The target is a phasin protein from Enterovirga: MVNLDSFTKLSREGADAALKSFTALSTGAQAVTSESVDYVKRSFEAGQKASEQLLGAKTLDVAMQIQGDYLRSSYEGLVAQTAKMGQLAVSVAKDAAAPLETLMAKPTVS

The starting minibinder: DEAAEALAKAFAKAMKKAFKKFVKKAAKELKKADDEEEKEALRSKKRKLREQLKVTKKVKDEGPGSGPFGIGLDDQIESLEEVLKLLD

A model of the two together, with the target as the first chain:
Amino acid sequence: MVNLDSFTKLSREGADAALKSFTALSTGAQAVTSESVDYVKRSFEAGQKASEQLLGAKTLDVAMQIQGDYLRSSYEGLVAQTAKMGQLAVSVAKDAAAPLETLMAKPTVS
Amino acid sequence: DEAAEALAKAFAKAMKKAFKKFVKKAAKELKKADDEEEKEALRSKKRKLREQLKVTKKVKDEGPGSGPFGIGLDDQIESLEEVLKLLD
């Protein structure tokens, strides 16, 4: 049985947990956006540099080396970015879930 | 995120255009070779281009199937295939 004081406390604790969870999701979304913008900027600058190098290349061998180097660097950068985003997503999910898990671990019968 | 994908697509398209233009120019210069040493060098470059195409395709197959990276790789593959046809 829940009396009025117990019901009021549970409602406030639930509202607080929801607010903390929403705040963690909002903060995490901002971090994901910022990291994505940084990756796009770095990728754009790398592509511009590779394009300039291609325009300056004098032989097919040099042009092939520039394309190969760009391909390798782009792939390595994508793998690194994917790993970073995966780690960030896990961190955000944990931060968002923690307030709710704390709330659900509290006994309500006693 | 739509804006980031649009920017990446526009960038990949611009890069495809620049790369394809240069590779076609280089392929025309290779076709002008007439003597035996230049013919041997051309065969070596054709083999290197085939190897580069294989690597580029493998990177596409092992990487993510969509997004800016995949689009740019398709354009690079198409450009390399066109250059190999010009060397035939």

Every structure and outcome here is a computed prediction, with no measured affinity behind it.

## Positions 19 and 26

True or false: lysine in place of the binder's Phe19, with threonine in place of Ala26, strengthens binding? False; predicted binding gets weaker. Both swaps sit in the first helix, but neither design can be placed reliably on the target, so contacts cannot explain the loss. The starting design remains our template, the best design so far.

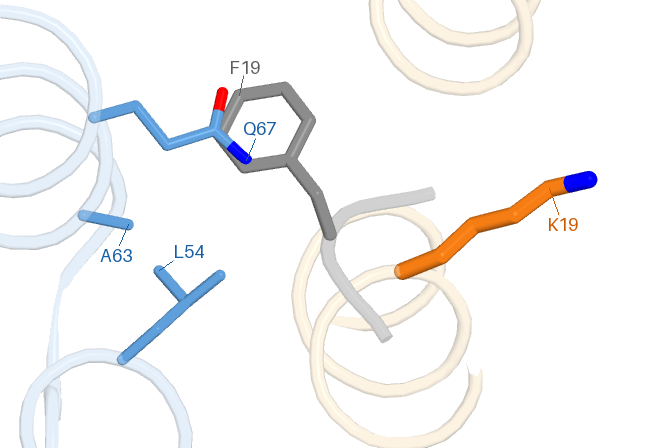
Lysine (orange, new) in place of Phe19 (gray, old), with target Leu54, Ala63 and Gln67 (blue). Dashes in these pictures mark polar contacts in a single prediction; the text counts only contacts that most of the models share.

## Positions 25, 44 and 68

Should we prioritize a binder with leucine in place of Lys25, arginine in place of Ser44 and leucine in place of Pro68? Yes; predicted binding rises sharply.

A well-defined complex appears. In the first helix, Leu25 rests against the target's loop of Ala57, Lys58 and Thr59; in the third, Leu68 meets target Ser43 and Phe44. Arg44, in the second, finds no lasting partner. The leucines may supply nonpolar anchors, and removing proline may steady a helix, but we cannot divide the credit. All three enter the template.

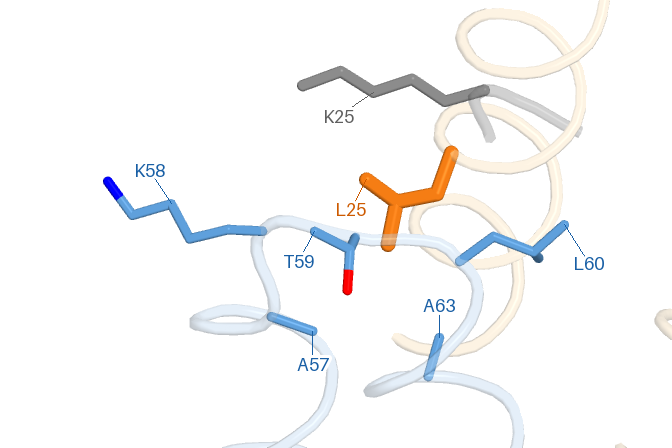
Leucine in place of Lys25, with target Ala57, Lys58 and Thr59.

## Positions 17, 22 and 80

Is it bad news to put glycine in place of the binder's Lys17, tyrosine in place of Phe22 and threonine in place of Leu80? Yes, predicted binding suffers badly.

In the template, Lys17 leans on target Leu55, Phe22 nestles among target Leu60, Ala63, Met64 and Gln67, and Leu80 grazes that glutamine. The variant has no dependable placement. Flexible glycine may loosen the first helix, though no swap is tested alone.

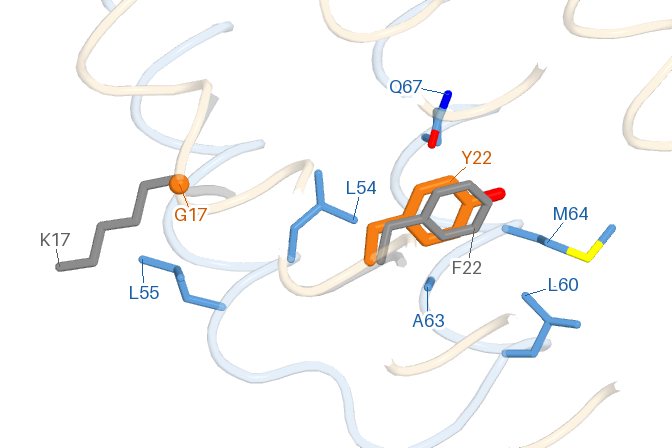
Tyrosine in place of Phe22 and glycine in place of Lys17, with target Leu55, Leu60 and Met64.

## Positions 18, 21 and 26

Does the binder fare better or worse with glutamine in place of Ala18, isoleucine in place of Lys21 and tyrosine in place of Ala26? Far worse, by prediction.

The template's Ala18 lies against target Ser51 and Leu54, and its Ala26 against target Leu60. Its Lys21 hydrogen-bonds to the target backbone at Leu55 and Ala57. After the swaps, the complex becomes uncertain. Alanine lets helices approach closely, so larger side chains may hold them apart.

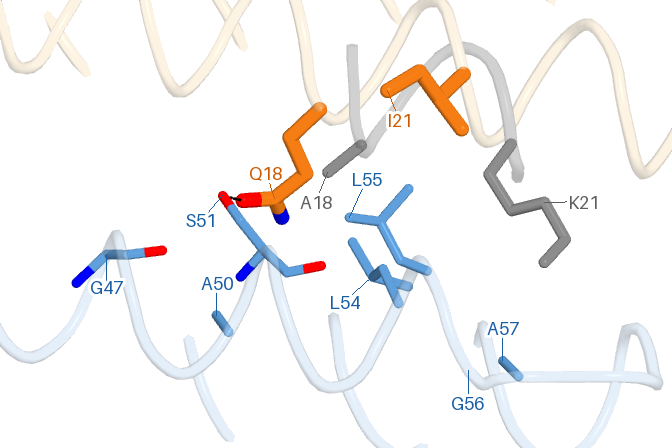
Glutamine in place of Ala18 and isoleucine in place of Lys21, with target Ser51, Leu54, Leu55 and Ala57.

## Position 26

Does glutamine in place of the binder's Ala26, by itself, cost us anything? Yes, a great deal of predicted binding is lost.

Alanine's methyl group sits against target Leu60, and with glutamine no convincing arrangement remains. This spot probably needs a small nonpolar side chain, which also fits the poorer variants carrying threonine or tyrosine here. The template keeps alanine.

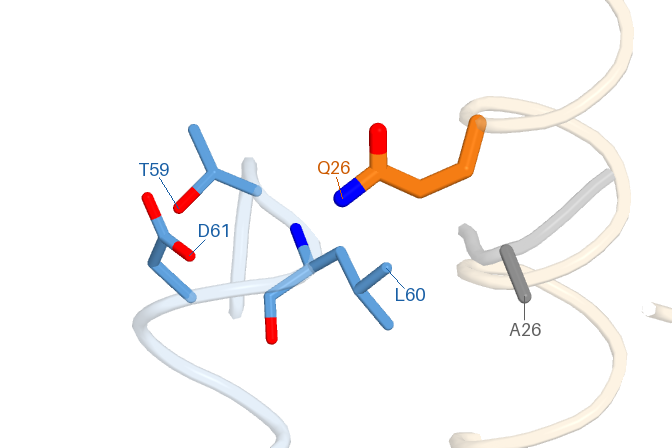
Glutamine in place of Ala26, laid onto the template's pose, with target Thr59, Leu60 and Asp61.

## Position 72

True or false: glutamine in place of the binder's Gly72 strengthens binding? True, predicted binding improves.

Glycine, in the third helix, hardly reaches target Tyr70. Glutamine lies against that tyrosine and hydrogen-bonds to it and to target Ser74. Its amide seems well suited to these hydroxyl-bearing neighbours. Elsewhere, binder Lys45 comes against target Asp61. Gln72 joins the template.

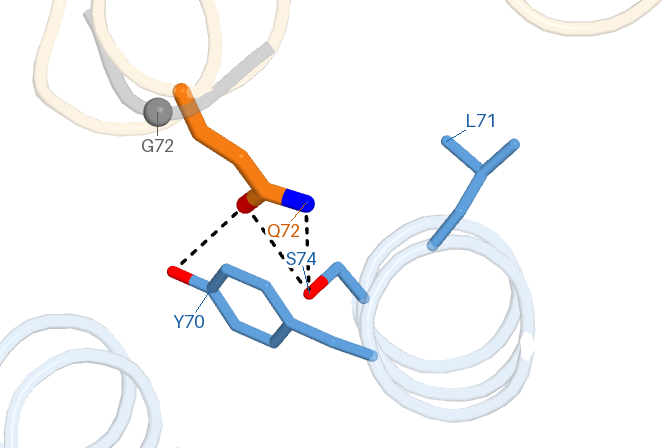
Glutamine in place of Gly72, with target Tyr70, Leu71 and Ser74.

## Positions 7, 11 and 68

Is it bad news to put valine in place of the binder's Leu7, asparagine in place of Phe11 and phenylalanine in place of Leu68? Yes, predicted binding suffers greatly.

All three original side chains touch target Phe44. Val7 still does, and also reaches target Val40, but Phe68 retains only target Ser43. Asn11 keeps its predecessor's partners and adds hydrogen bonds to the target's Gln48 and Ser43 backbone. Those bonds may be poor compensation for thinner nonpolar cover around the target's aromatic ring.

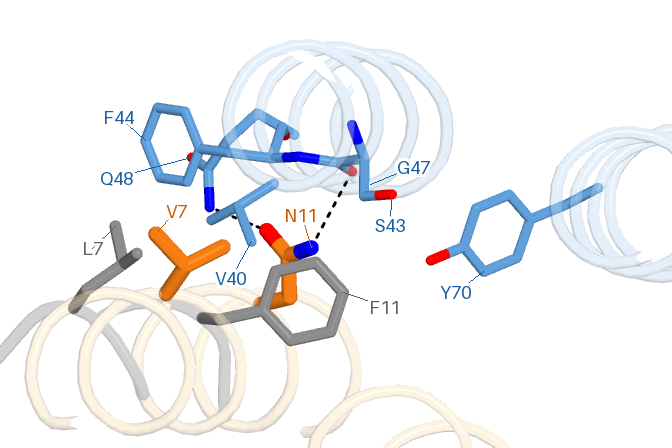
Asparagine in place of Phe11 and valine in place of Leu7, with target Val40, Ser43, Phe44 and Gln48.

## Position 76

Should we prioritize glutamate in place of the binder's Gln76? There is no particular reason to; predicted binding is about the same.

Glutamate still rests on target Gln67 but lacks the amide that donated a hydrogen bond to its backbone. Binder Ser79 loses its bond to that residue too. These bonds appear dispensable here, though the template retains Gln76.

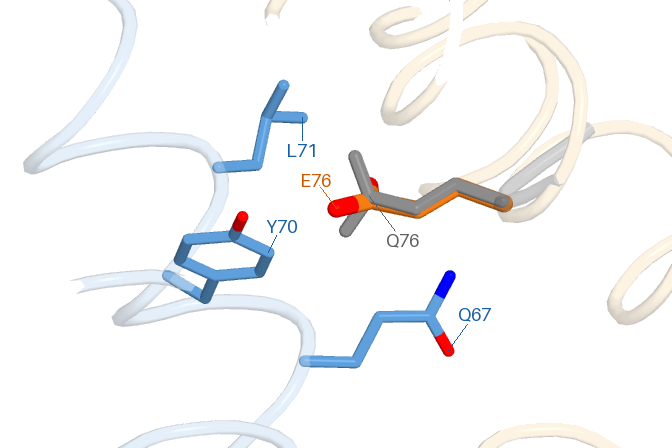
Glutamate in place of Gln76, with target Gln67, Tyr70 and Leu71.

## Positions 55, 72 and 79

Is the binder better or worse with glycine in place of Val55, glutamate in place of Gln72 and proline in place of Ser79? Much worse, in predicted binding.

In the template, Val55 brushes target Leu71, Gln72 bonds to target Tyr70 and Ser74, and Ser79 bonds to target Gln67. The variant cannot be positioned with confidence. Glycine and proline may destabilize the second and third helices, and the new charge could contribute.

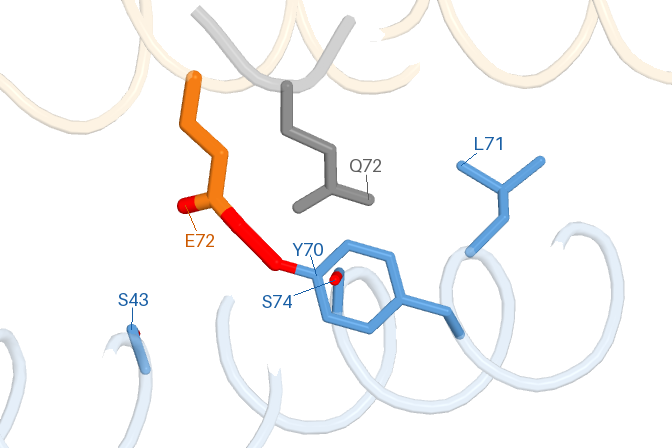
Glutamate in place of Gln72, with target Tyr70, Leu71 and Ser74.

## Positions 7 and 56

Does valine in place of both Leu7 and Thr56 cost the binder anything? Yes, predicted binding falls.

The partners stay the same: target Phe44 for position 7 and target Leu71 for position 56. In the third helix, however, Gln72 loses its hydrogen bond to target Tyr70, and Gln76 and Ser79 lose theirs to target Gln67, which gains one from binder Gln52. The helices may shift subtly, but we cannot say which valine is responsible.

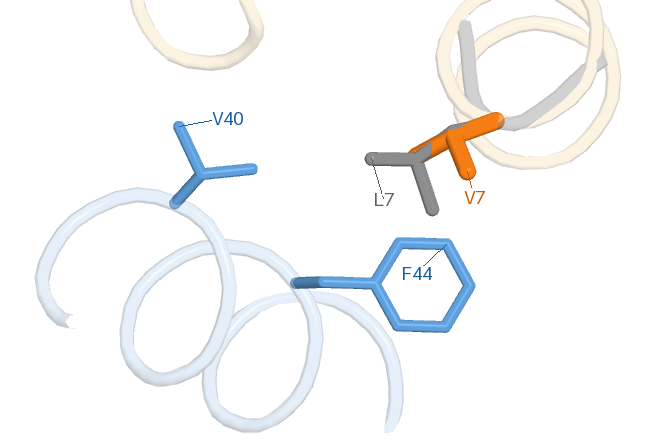
Valine in place of Leu7, with target Val40 and Phe44.

## Positions 10 and 80

True or false: glutamate in place of the binder's Ala10, with asparagine in place of Leu80, strengthens binding? True, modelled binding improves.

Glu10 lies against target Phe44, which alanine scarcely reaches, while Asn80 turns a simple contact with target Gln67 into a hydrogen bond. Further bonds link the binder's Ala14 backbone to target Ser51, its Glu29 to the target's Leu60 backbone, and its Gln52 to target Gln67, although binder Phe19 and Phe22 give up some packing. Longer reach and better polar pairing may both help. The template takes both swaps.

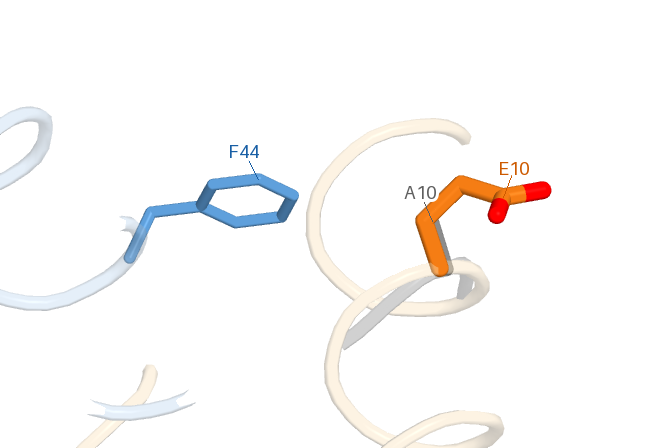
Glutamate in place of Ala10, with target Phe44.

## Position 15

Should we prioritize leucine in place of the binder's Met15? Not especially; expected binding is essentially unchanged.

Methionine touches target Gly47 and Tyr70, and leucine only the tyrosine. Binder Phe19 regains target Leu54 and Gln67, while binder Ala14 and Lys17 lose their contacts. This looks like an even trade between nonpolar side chains, and Met15 stays.

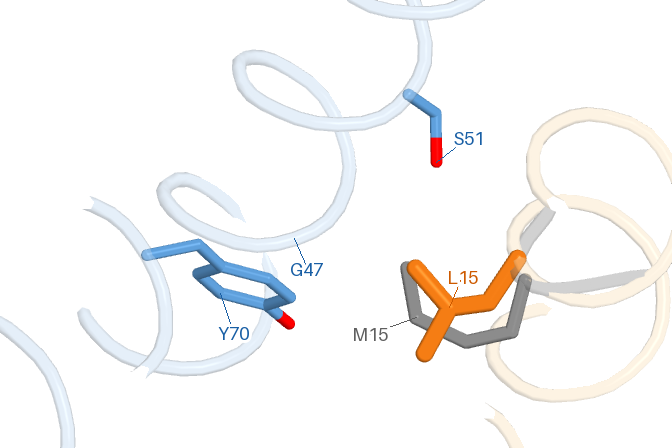
Leucine in place of Met15, with target Gly47, Ser51 and Tyr70.

## Positions 11, 22 and 45

Is it bad news to put histidine in place of the binder's Phe11, threonine in place of Phe22 and leucine in place of Lys45? Yes, predicted binding suffers severely.

The template's Phe11 covers target Phe44 and Gly47, its Phe22 fits against target Leu60, Ala63 and Met64, and its Lys45 forms a salt bridge with target Asp61. No clear complex survives the swaps. Losing either nonpolar ring, the charge pair, or some combination could be the cause.

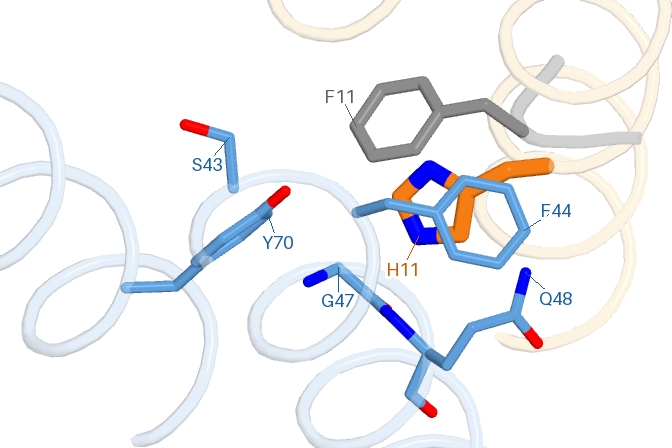
Histidine in place of Phe11, laid onto the template's pose, with target Phe44, Gly47 and Gln48.

## Position 39

Does arginine in place of Lys39 leave the binder better or worse? Neither; predicted binding looks about equal. Both side chains are positive, and neither keeps contact with the target from this part of the second helix, which probably explains the indifference.

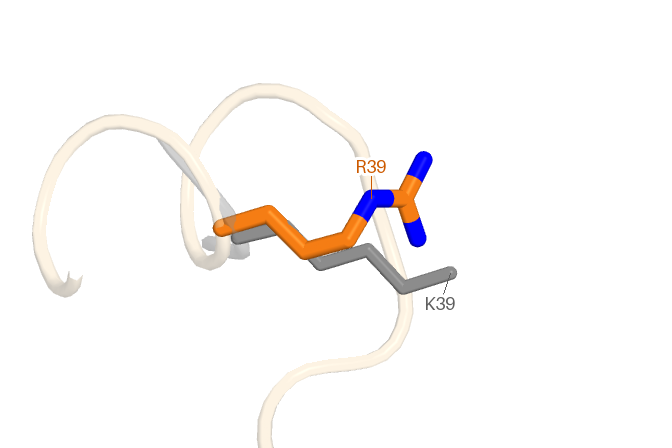
Arginine in place of Lys39, with no target residue near enough to draw.

## Positions 22, 32 and 49

Do tyrosine in place of Phe22, glutamate in place of Lys32 and alanine in place of Leu49 cost the binder anything? No; predicted binding holds about level.

Tyr22 keeps a ring against target Leu60 and Met64 and adds a hydrogen bond to target Gln67. Ala49 only skims target Met64, where leucine sits snugly, and position 32 has no steady partner either way. Gains may offset losses, and the template stands. Tyrosine can evidently be accommodated, which casts suspicion on its earlier companions, Gly17 and Thr80.

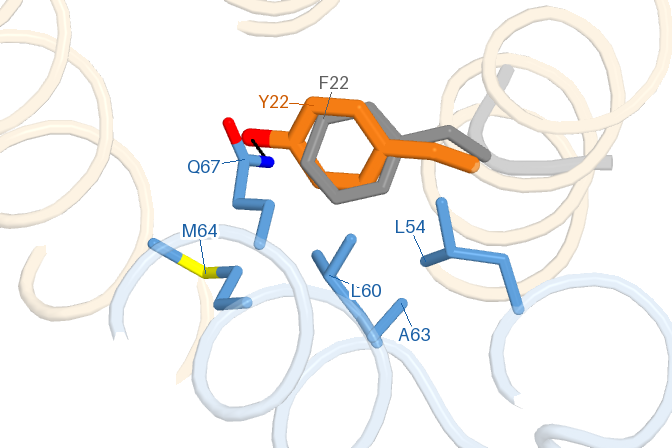
Tyrosine in place of Phe22, with target Leu60, Met64 and Gln67.

## Positions 22 and 49

True or false: glutamate in place of the binder's Phe22, with phenylalanine in place of Leu49, strengthens binding? False; predicted binding gets far weaker.

Both original residues press on target Met64, and the variant finds no reliable seat. Burying a charge beside target Leu60 and Met64 is probably costly, though the larger ring at position 49 could also crowd the site.

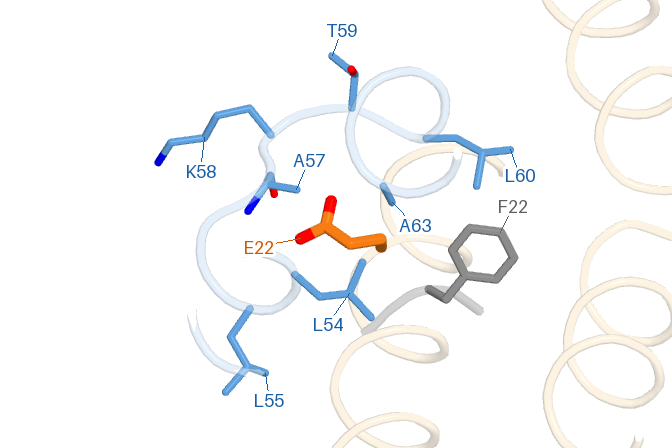
Glutamate in place of Phe22, with target Leu54, Leu60 and Ala63.

## Positions 14 and 48

Should we prioritize isoleucine in place of the binder's Ala14, with valine in place of Lys48? Nothing urges it; predicted binding hardly changes.

Ile14 reaches target Phe44 but gives up alanine's backbone bond to target Ser51. Val48 touches target Met64 as lysine does, suggesting that a hydrocarbon surface suffices there. Neither swap is kept.

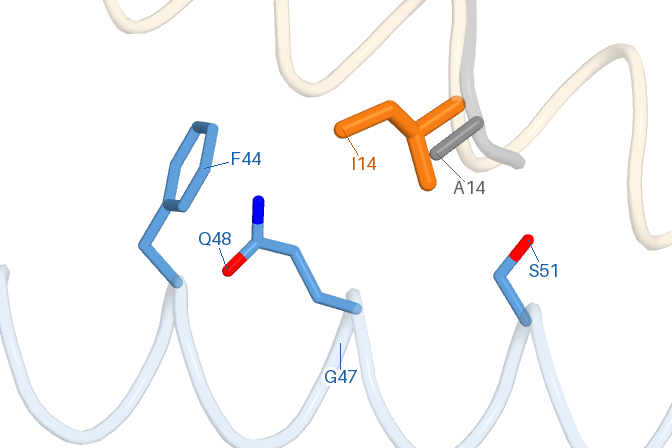
Isoleucine in place of Ala14, with target Phe44 and Ser51.

## Positions 14, 21 and 48

Is it bad news to put isoleucine in place of the binder's Ala14, serine in place of Lys21 and tyrosine in place of Lys48? No, the prediction is roughly neutral.

Ile14 meets target Phe44 and Gln48, and Tyr48 keeps target Met64. The short Ser21 loses lysine's bonds to the target backbone at Leu55 and Ala57, so these seem either dispensable or compensated. The template is unchanged.

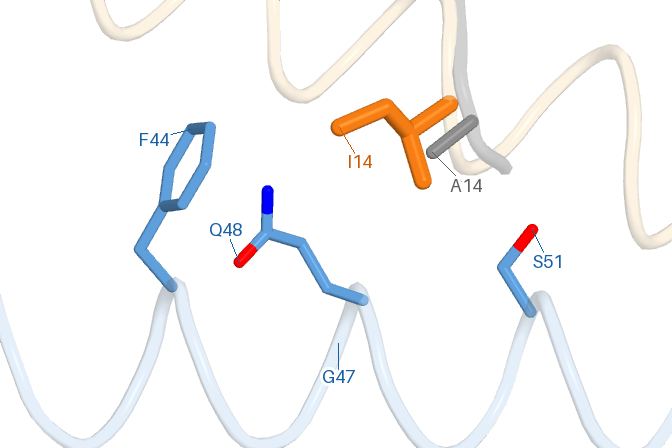
Isoleucine in place of Ala14, with target Phe44, Gln48 and Ser51.

## What this target wants

The best design, predicted to bind far better than the start, carries forward Glu10, Leu25, Arg44, Leu68, Gln72 and Asn80: DEAAEALAKEFAKAMKKAFKKFVKLAAKELKKADDEEEKEALRRKKRKLREQLKVTKKVKDEGPGSGLFGIQLDDQIESNEEVLKLLD

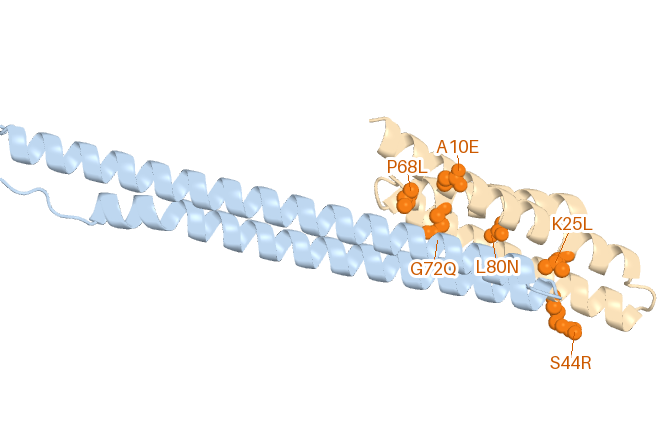
The final complex, with the target pale blue, the binder pale orange and side chains that differ from the start as orange spheres.

The predictions favor nonpolar cover over two regions. Around target Phe44, the binder supplies Leu7, Phe11 and Leu68, with Glu10 alongside. From target Leu54 to Met64, it supplies an aromatic ring at position 22, leucine at 25, and alanines at 18 and 26. Polar partners complete the fit: binder Gln72 for target Tyr70 and Ser74, binder Gln52 and Asn80 for target Gln67, and binder Lys45 for target Asp61. Of these preferences, only Ala26 and Gln72 rest on single swaps.

Binder positions 14, 15, 39, 48 and 76 tolerate the replacements tried. The predictions argue against bulk at 26, smaller polar or charged residues at 11 and 22, and new glycines or prolines within the helices. They favor adding hydrogen bonds while keeping the main nonpolar contacts in place.